Side-chain swaps in a minibinder against a response regulator domain

The starting design was a 76-residue helical minibinder, modelled against a response regulatory domain-containing protein from Verrucomicrobiota.

Target sequence: MNILLVEDHQDTQRVLSTLLKHSGHQILVASNYLQALRLLVRTQPEVLLCDLGLPDGDGLDLVAKAKMQRPGIKTIAVTGRASDEEREIGLKAGFDHYVTKPLDFQALRALLAADK

Starting binder: MKKLSKEEEKRDKIVKALFLEFKKIYYEYPDDSELKSYFDIMEQLYKIYLKVKDPKEKKELFEAIKAVYNLFESAQ

Here is the predicted structure of the unmutated complex.
């Protein structure tokens, strides 16, 4: 699948993009909100994989724009926090799934293979 | 049979050493879910590393394996 990965941490970017590439996906990486927005519009990815802790912007706004552009886009939040309040806010904004840090890659692979 | 360059041999040794170190730490603390997550990632990368033959892909995997170690160290 065509995945837009939004992650500001270079080591996390490298690990995720390498694992996803070798799982048969095509990965584009954005290091911040502005790069993510530009790539979202230009490439219309099938999956948005977005870190909620972006330094310059609002990952919740990004997911809303992604859903408007492509209603069937799969949106997965990556977060270091697992609070129920944070998850509810993200679900209201349009994230379909959550994966916690340190990244549970087996859970991520299952979410990517699911039809929803 | 393809012969390895000195750089490839060095990378192979480093990758194996990092994986074995991680495995040892994981088995000392098997109930640590955070460590389990890092070890699962490291194990997957190591398995791919052993299967890949292209030198550019091996170097890419080597860098990813180092990145997992960096993430683990910064979390301690």
């Amino acid at each position: 699948m065509n995945i837009l990965l939004v992650e500001d941490h270079q080591d996390t970017q490298r690990v995720l993009s390498t694992l996803l590439k070798h799982s048969g996906h095509q990965i584009l990486v954005a290091s911040n909100y502005l790069q993510a927005l530009r790539l979202l519009v230009r490439t219309q990815p099938e999956v948005l994989l977005c870190d909620l802790g972006l330094p310059d912007g609002d990952g919740l706004d990004l997911v809303a724009k992604a859903k408007m552009q492509r209603p069937g886009i799969k949106t997965i939040a990556v977060t270091g926090r697992a609070s129920d309040e944070e998850r509810e806010i993200g679900l209201k904004a349009g994230f379909d799934h959550y994966v916690t840090k340190p990244l549970d890659f087996q859970a991520l692979r299952a979410l990517l293979a699911a039809d929803k | 049979m393809k012969k390895l360059s000195k750089e490839e041999e060095k990378r192979d040794k480093i990758v194996k050493a990092l994986f074995l170190e991680f495995k040892k730490i994981y088995y000392e603390y098997p109930d640590d879910s955070e460590l389990k997550s890092y070890f699962d990632i490291m194990e997957q990368l190591y398995k791919i590393y052993l299967k890949v033959k292209d030198p550019k892909e091996k170097k890419e995997l080597f860098e990813a394996i180092k990145a997992v170690y960096n993430l683990f160290e910064s979390a301690q």

The binder sat on the target through its second and third helices. Helix 2 (including positions 34 to 48) lay against target P102, L103, R109, L19 and H22, while helix 3 (including positions 57 to 71) followed the target helix bearing D11, R14, V15, T18 and K21. All structures and binding effects here were computed, not measured. Every swap was made in the binder, and each trial was compared with the baseline, the best design up to that point.

Trial 1. The swaps were E to L at position 60, E to K at 63 and N to Q at 70. E60 had formed a salt bridge with target K21, E63 had rested against target R14, and N70 had grazed target D11. The variant was predicted to bind much worse. L60 found no lasting partner, while K63 stayed beside R14. Losing a charge pair while bringing two positive groups together may have been costly.

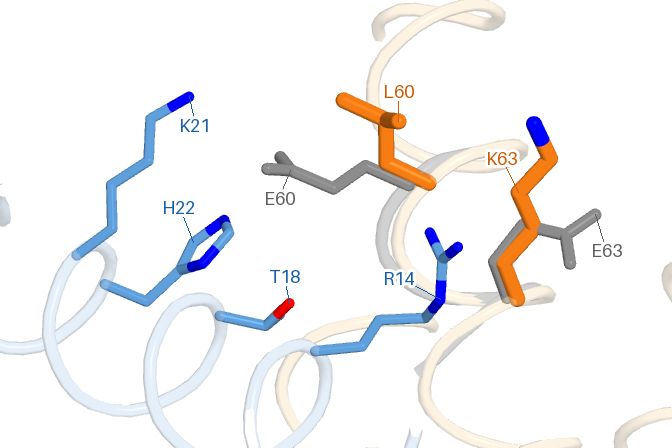
Positions 63 (E to K) and 60 (E to L) near target R14, T18, K21 and H22, with old side chains gray, new ones orange and target residues blue. Throughout, dashed lines are the polar contacts of just the one model drawn; some don't hold up in repeat predictions, and the text doesn't count them.

Trial 2. Y became F at position 38, D became K at 40, and A became V at 67. Y38 had touched target P102, A67 had met target D11 and R14, and D40 had no regular partner. The modelled interface deteriorated sharply. The binder could not be placed reliably, leaving no contacts to explain why.

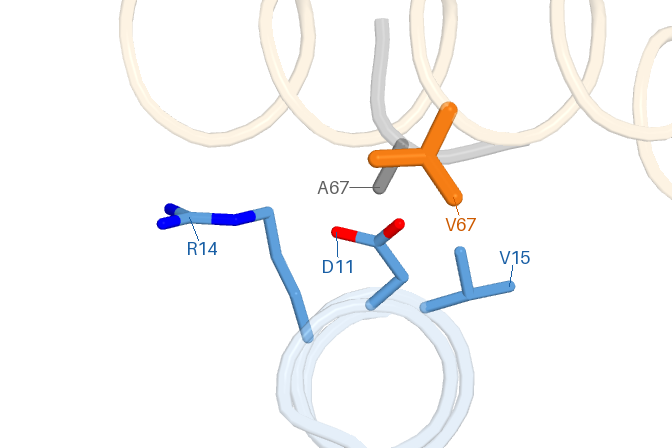
A to V at position 67, with target D11, R14 and V15.

Trial 3. This trial combined E to Q at position 34, D to L at 40 and L to Q at 71. E34 had leaned on target P102 and L71 on target D11, with D40 unengaged. It underperformed badly in silico. Q71 added a hydrogen bond to target T12, but binder Q44 lost its bond to target R109, and binder A67 left target R14. The new bond apparently did not offset these losses.

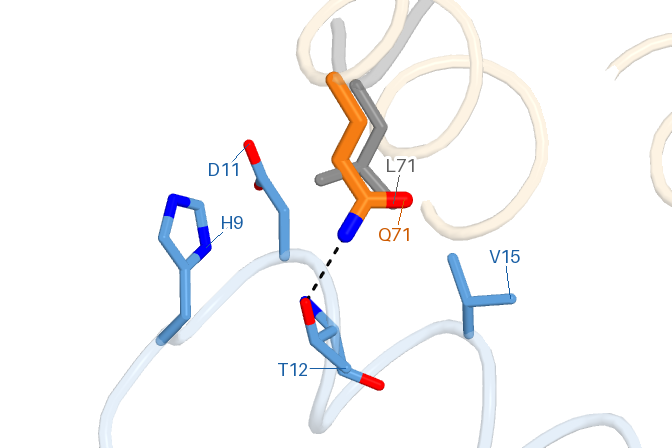
L to Q at position 71, with target H9, D11, T12 and V15.

Trial 4. The changes were I to L at position 48, A to N at 67 and V to A at 68, which had contacted target H22, the D11 and R14 pair, and V15, respectively. Together they were expected to hurt. L48 kept its partner, N67 hydrogen-bonded to D11, and A68 hardly reached V15. Which swap carried the cost was unclear.

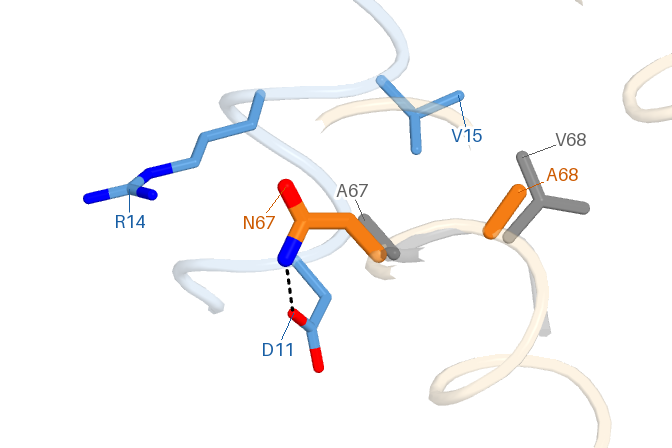
A to N at position 67 and V to A at 68, with target D11, R14 and V15.

Trial 5. I went to Y at position 41, E to Q at 63, and A to R at 67. I41 had lain against target L103, E63 against target R14, and A67 against target D11 and R14. The set was predicted to weaken binding greatly. Y41 spread across target V15, L16, L19, L103 and F105, and R67 paired with D11, though close to the like charge of R14. Binder L61 lost target T18 and H22, suggesting that the added bulk pushed the surfaces apart elsewhere.

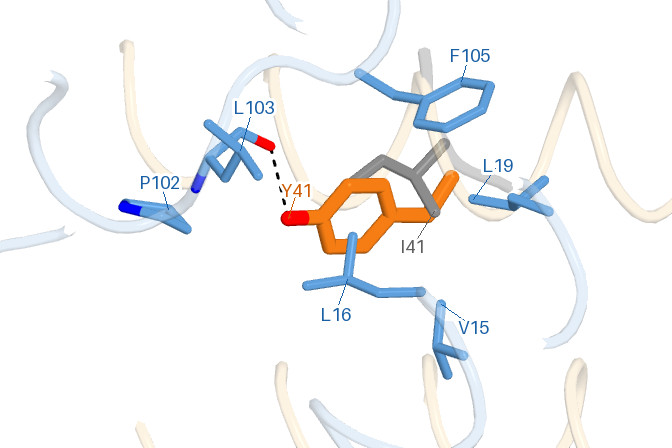
I to Y at position 41, with target V15, L16, L19, P102, L103 and F105.

Trial 6. Helix 3 received E to P at position 63, A to L at 64 and A to V at 67. A64 had nestled against target T18, with E63 and A67 both meeting target R14. Predicted binding was far worse. L64 reached target R14, V15 and T18, but the salt bridge from binder E60 to target K21 disappeared. Proline may have distorted the helix, and the larger side chains may have propped it away.

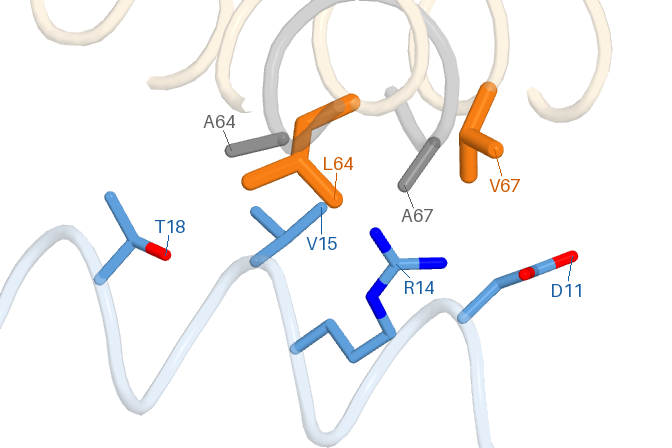
A to L at position 64 and A to V at 67, with target D11, R14, V15 and T18.

Trial 7. The swaps were E to R at position 63, A to I at 64 and V to I at 68, where the old residues had touched target R14, T18 and V15 in turn. The design fell far behind in silico, and no dependable binding arrangement emerged. Crowding and repulsion from R14 were both plausible causes.

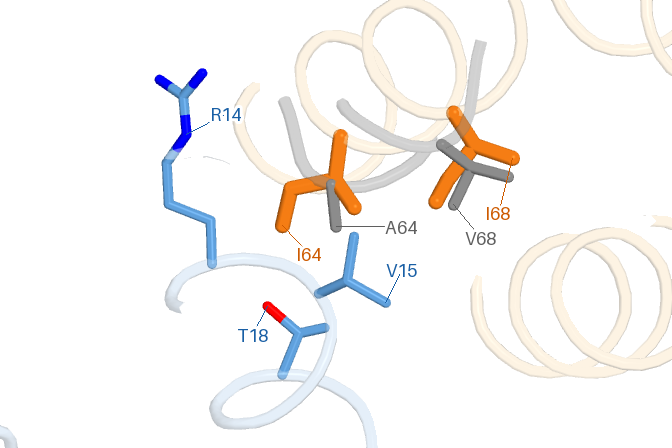
A to I at position 64 and V to I at 68, with target R14, V15 and T18.

Trial 8. E became M at position 34, E became D at 63, and A became G at 64. Their partners had been target P102, R14 and T18, respectively. The modelled interface deteriorated markedly. D63 gained a salt bridge with R14 and M34 stayed on P102, but G64 only skimmed the target. Glycine removes a methyl group and loosens helices, which may have outweighed the new charge pair.

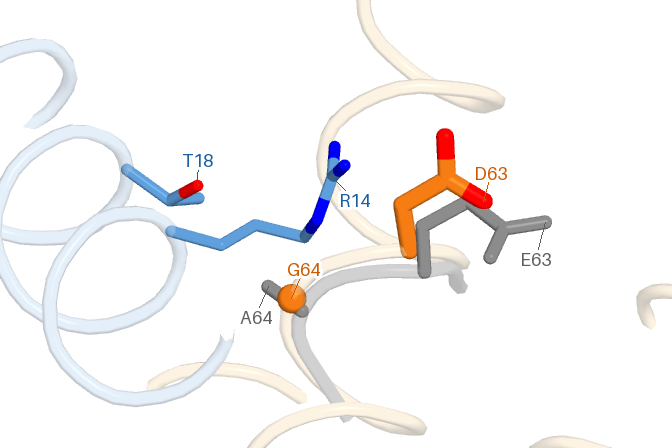
A to G at position 64 and E to D at 63, with target R14 and T18.

Trial 9. This trial made E to D at position 63, A to W at 64 and V to Y at 68, again replacing the residues against target R14, T18 and V15. It was expected to hurt severely. The complex had no trustworthy arrangement, perhaps because aromatic rings could not fit where small side chains had sat.

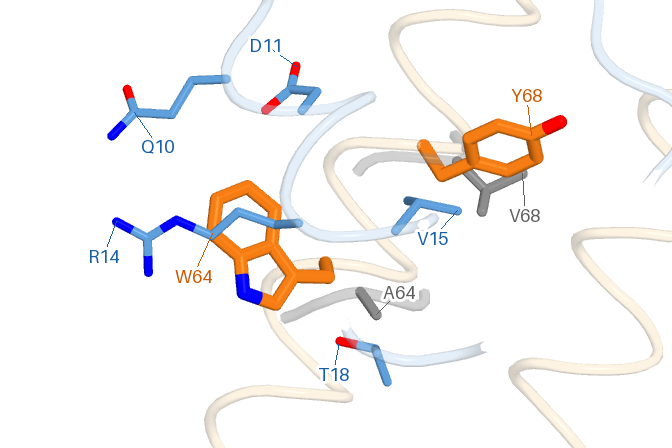
A to W at position 64 and V to Y at 68, with target Q10, D11, R14, V15 and T18.

Trial 10. E went to D at position 57, L to V at 61, and N to R at 70. E57 had brushed target H22, L61 had contacted target T18 and H22, and N70 had just reached target D11. The variant was predicted to bind better and became the baseline, carrying all three swaps forward. D57 formed a salt bridge with target K21 and R70 with D11, although R70 also neared the positive target R14. V61 kept H22, to which binder E60 gained a hydrogen bond. Complementary charges at both ends of the contact plausibly anchored helix 3.

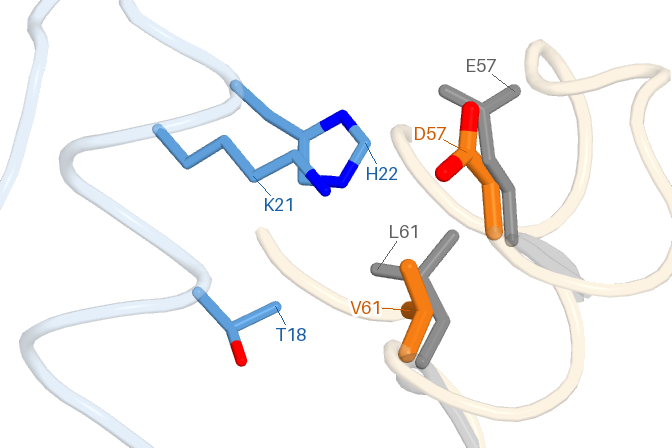
L to V at position 61 and E to D at 57, with target T18, K21 and H22.

Trial 11. The changes were Q to W at position 44, L to M at 45 and A to Y at 64. Q44 had touched target F105 and hydrogen-bonded to target R109, L45 had met target L19, and A64 target T18. The design underperformed heavily in silico and could not be positioned with confidence. As in earlier enlargements at 64, lack of room was a possible reason.

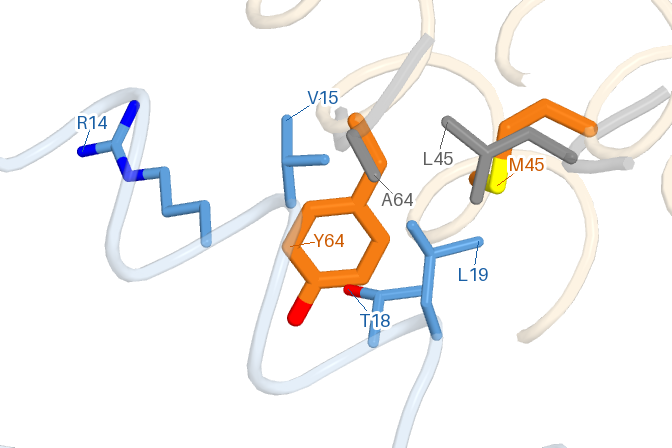
A to Y at position 64 and L to M at 45, with target R14, V15, T18 and L19.

Trial 12. E became V at position 34, S became V at 37, and E became L at 60. E34 and S37 had rested on target P102, while E60 had bonded to target K21 and H22. These swaps were predicted to weaken binding substantially. The binder shifted, V34 lost P102, and L60 merely grazed target T18. Leucine could not replace the glutamate's polar bonds, which may have helped hold the binder in place.

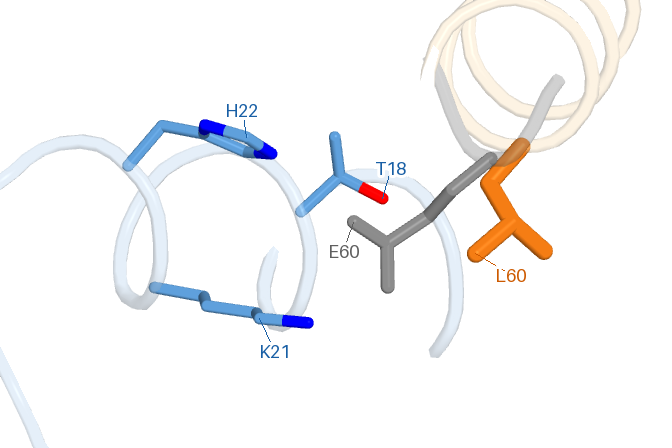
E to L at position 60, with target T18, K21 and H22.

Trial 13. The swaps were E to S at position 34, Q to P at 44 and R back to N at 70. E34 had contacted target P102, Q44 target F105 and R109, and R70 had paired with target D11. The modelled interface deteriorated. S34 and N70 kept only faint contact, and P44 met target L19 instead. The lost salt bridge and a proline within helix 2 were both likely liabilities.

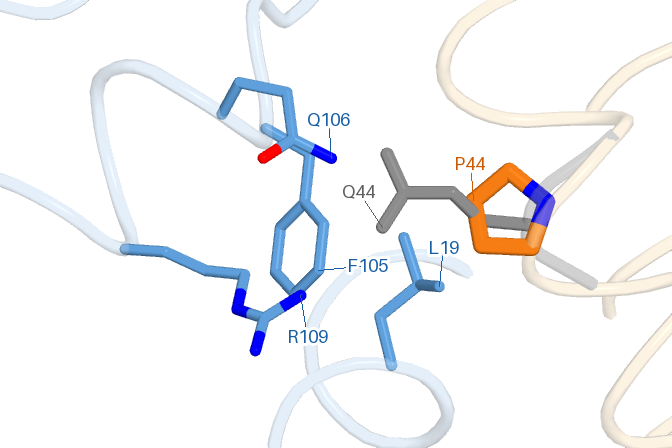
Q to P at position 44, with target L19, F105, Q106 and R109.

Trial 14. Y went to N at position 38, I to L at 48, and R to K at 70, replacing the residues against target P102, H22 and D11, respectively. The result was predicted to bind far worse. N38 scarcely reached P102, K70 touched D11 without a salt bridge, and binder D57 lost its pairing with target K21. Positive charge alone evidently did not preserve arginine's bond in this variant.

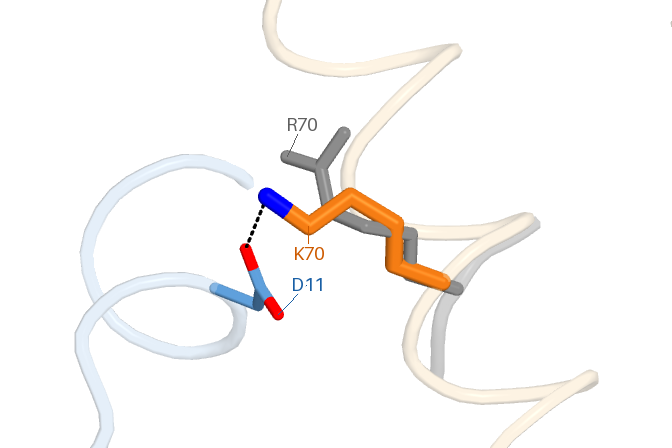
R to K at position 70, with target D11.

Trial 15. This trial combined S to I at position 37, E to R at 60 and V to K at 68. S37 had touched target P102, E60 target K21 and H22, and V68 target V15. It was expected to hurt greatly, and no reliable complex emerged. R60 would have faced a like charge, and K68 would have brought a charge to a nonpolar spot.

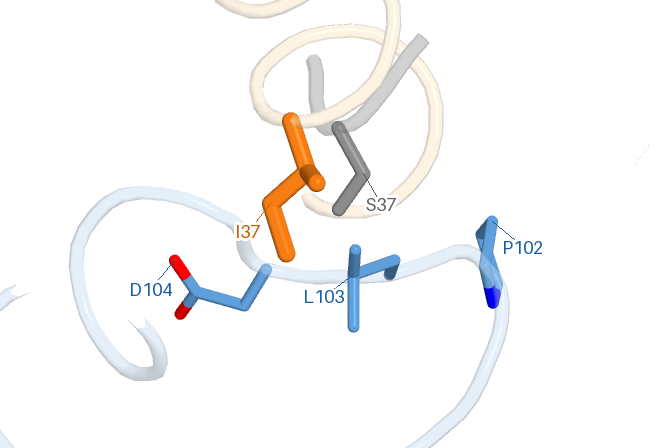
S to I at position 37, laid onto the earlier design's pose, with target P102, L103 and D104.

Trial 16. Binder V became A at position 15 in helix 1, D became N at 32 in a loop, and E became Q at 63. Only E63 had a consistent partner, target R14. Predicted binding was essentially unchanged, and the baseline was kept. Q63 still lay against R14, suggesting that a negative charge was dispensable there.

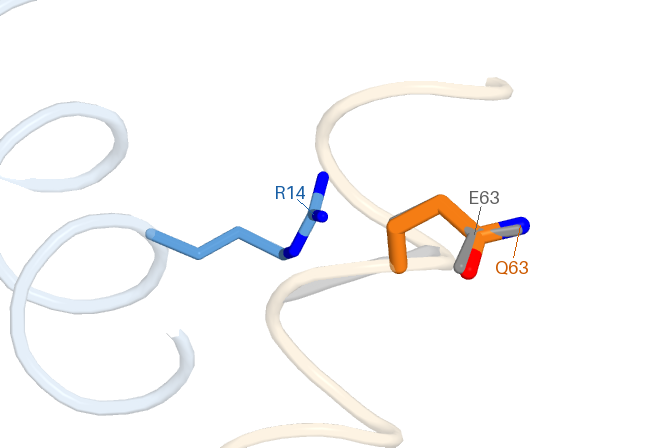
E to Q at position 63, with target R14.

Trial 17. The changes were E to R at position 60, V to K at 68 and R to Q at 70. E60 and R70 had formed salt bridges with target K21 and D11, and V68 had contacted target V15. The design underperformed drastically in silico. Its placement was too uncertain to interpret, though removing those charge pairs was a plausible contributor.

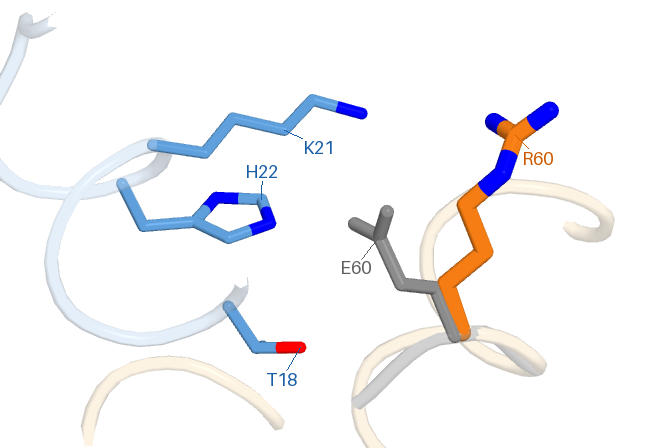
E to R at position 60, laid onto the earlier design's pose, with target T18, K21 and H22.

Trial 18. L went to M at position 45, D to M at 57, and E to Y at 60. L45 had touched target L19, while D57 and E60 had both engaged target K21 and H22. The variant was predicted to bind much worse. M45 extended to target V15 and T18, M57 disengaged, and Y60 turned to target R14 and T18. The extra packing apparently could not compensate for leaving K21 without its acidic partners.

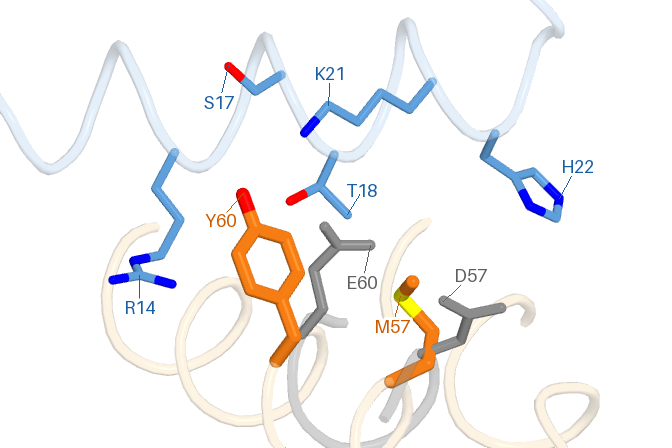
E to Y at position 60 and D to M at 57, with target R14, S17, T18, K21 and H22.

Trial 19. The swaps were S to L at position 37, Q to R at 44 and V to A at 68. S37 had contacted target P102, Q44 target F105 and R109, and V68 target V15. They were predicted to strengthen binding, and all were kept. L37 reached target D104 as well as P102, and R44 lay along target L19 and F105 despite the nearby positive R109. Binder I41 gained L19, and binder L45 gained target T18. A68 hardly met V15, as in trial 4, so broader packing by helix 2 was the likelier benefit, though no swap was tested alone.

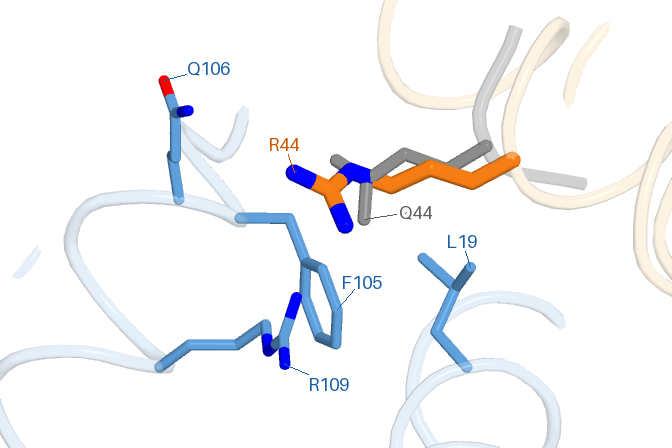
Q to R at position 44, with target L19, F105, Q106 and R109.

The best design overall came from trial 19 and was predicted to bind better than the start, with a confidently modelled interface. It carried L37, R44, D57, V61, A68 and R70.

Final binder: MKKLSKEEEKRDKIVKALFLEFKKIYYEYPDDSELKLYFDIMERLYKIYLKVKDPKDKKEVFEAIKAAYRLFESAQ

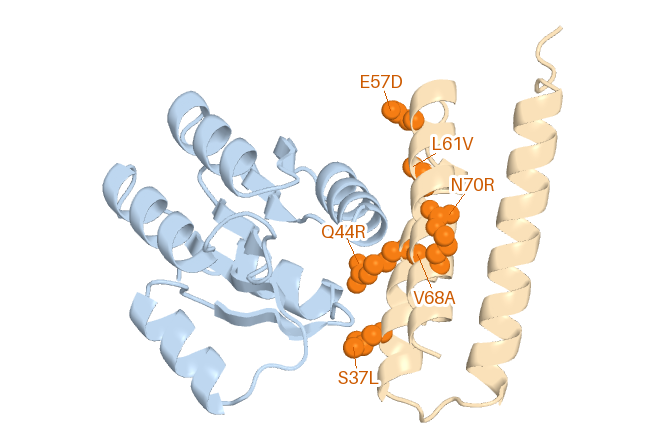
The final complex, with the target pale blue, the binder pale orange and side chains that differ from the start as orange spheres.

For this target, the predictions favored complementary charges at both ends of the helix 3 contact: acidic binder residues at 57 and 60 for target K21, and arginine at 70 for target D11. Between them they favored small side chains, with alanine at 64 and 67 and alanine or valine at 68. On helix 2, they favored nonpolar packing from binder L37, Y38, I41, L45 and I48 across target P102, L103, L19 and H22, with the long side chain of R44 against target L19 and F105.

The predictions argued against replacing binder E60, enlarging 64, 67 or 68, putting glycine at 64, or placing proline in the contacting helices. Because swaps always came in groups, these preferences remained inferences. New contacts often failed to help in silico when established ones were lost elsewhere.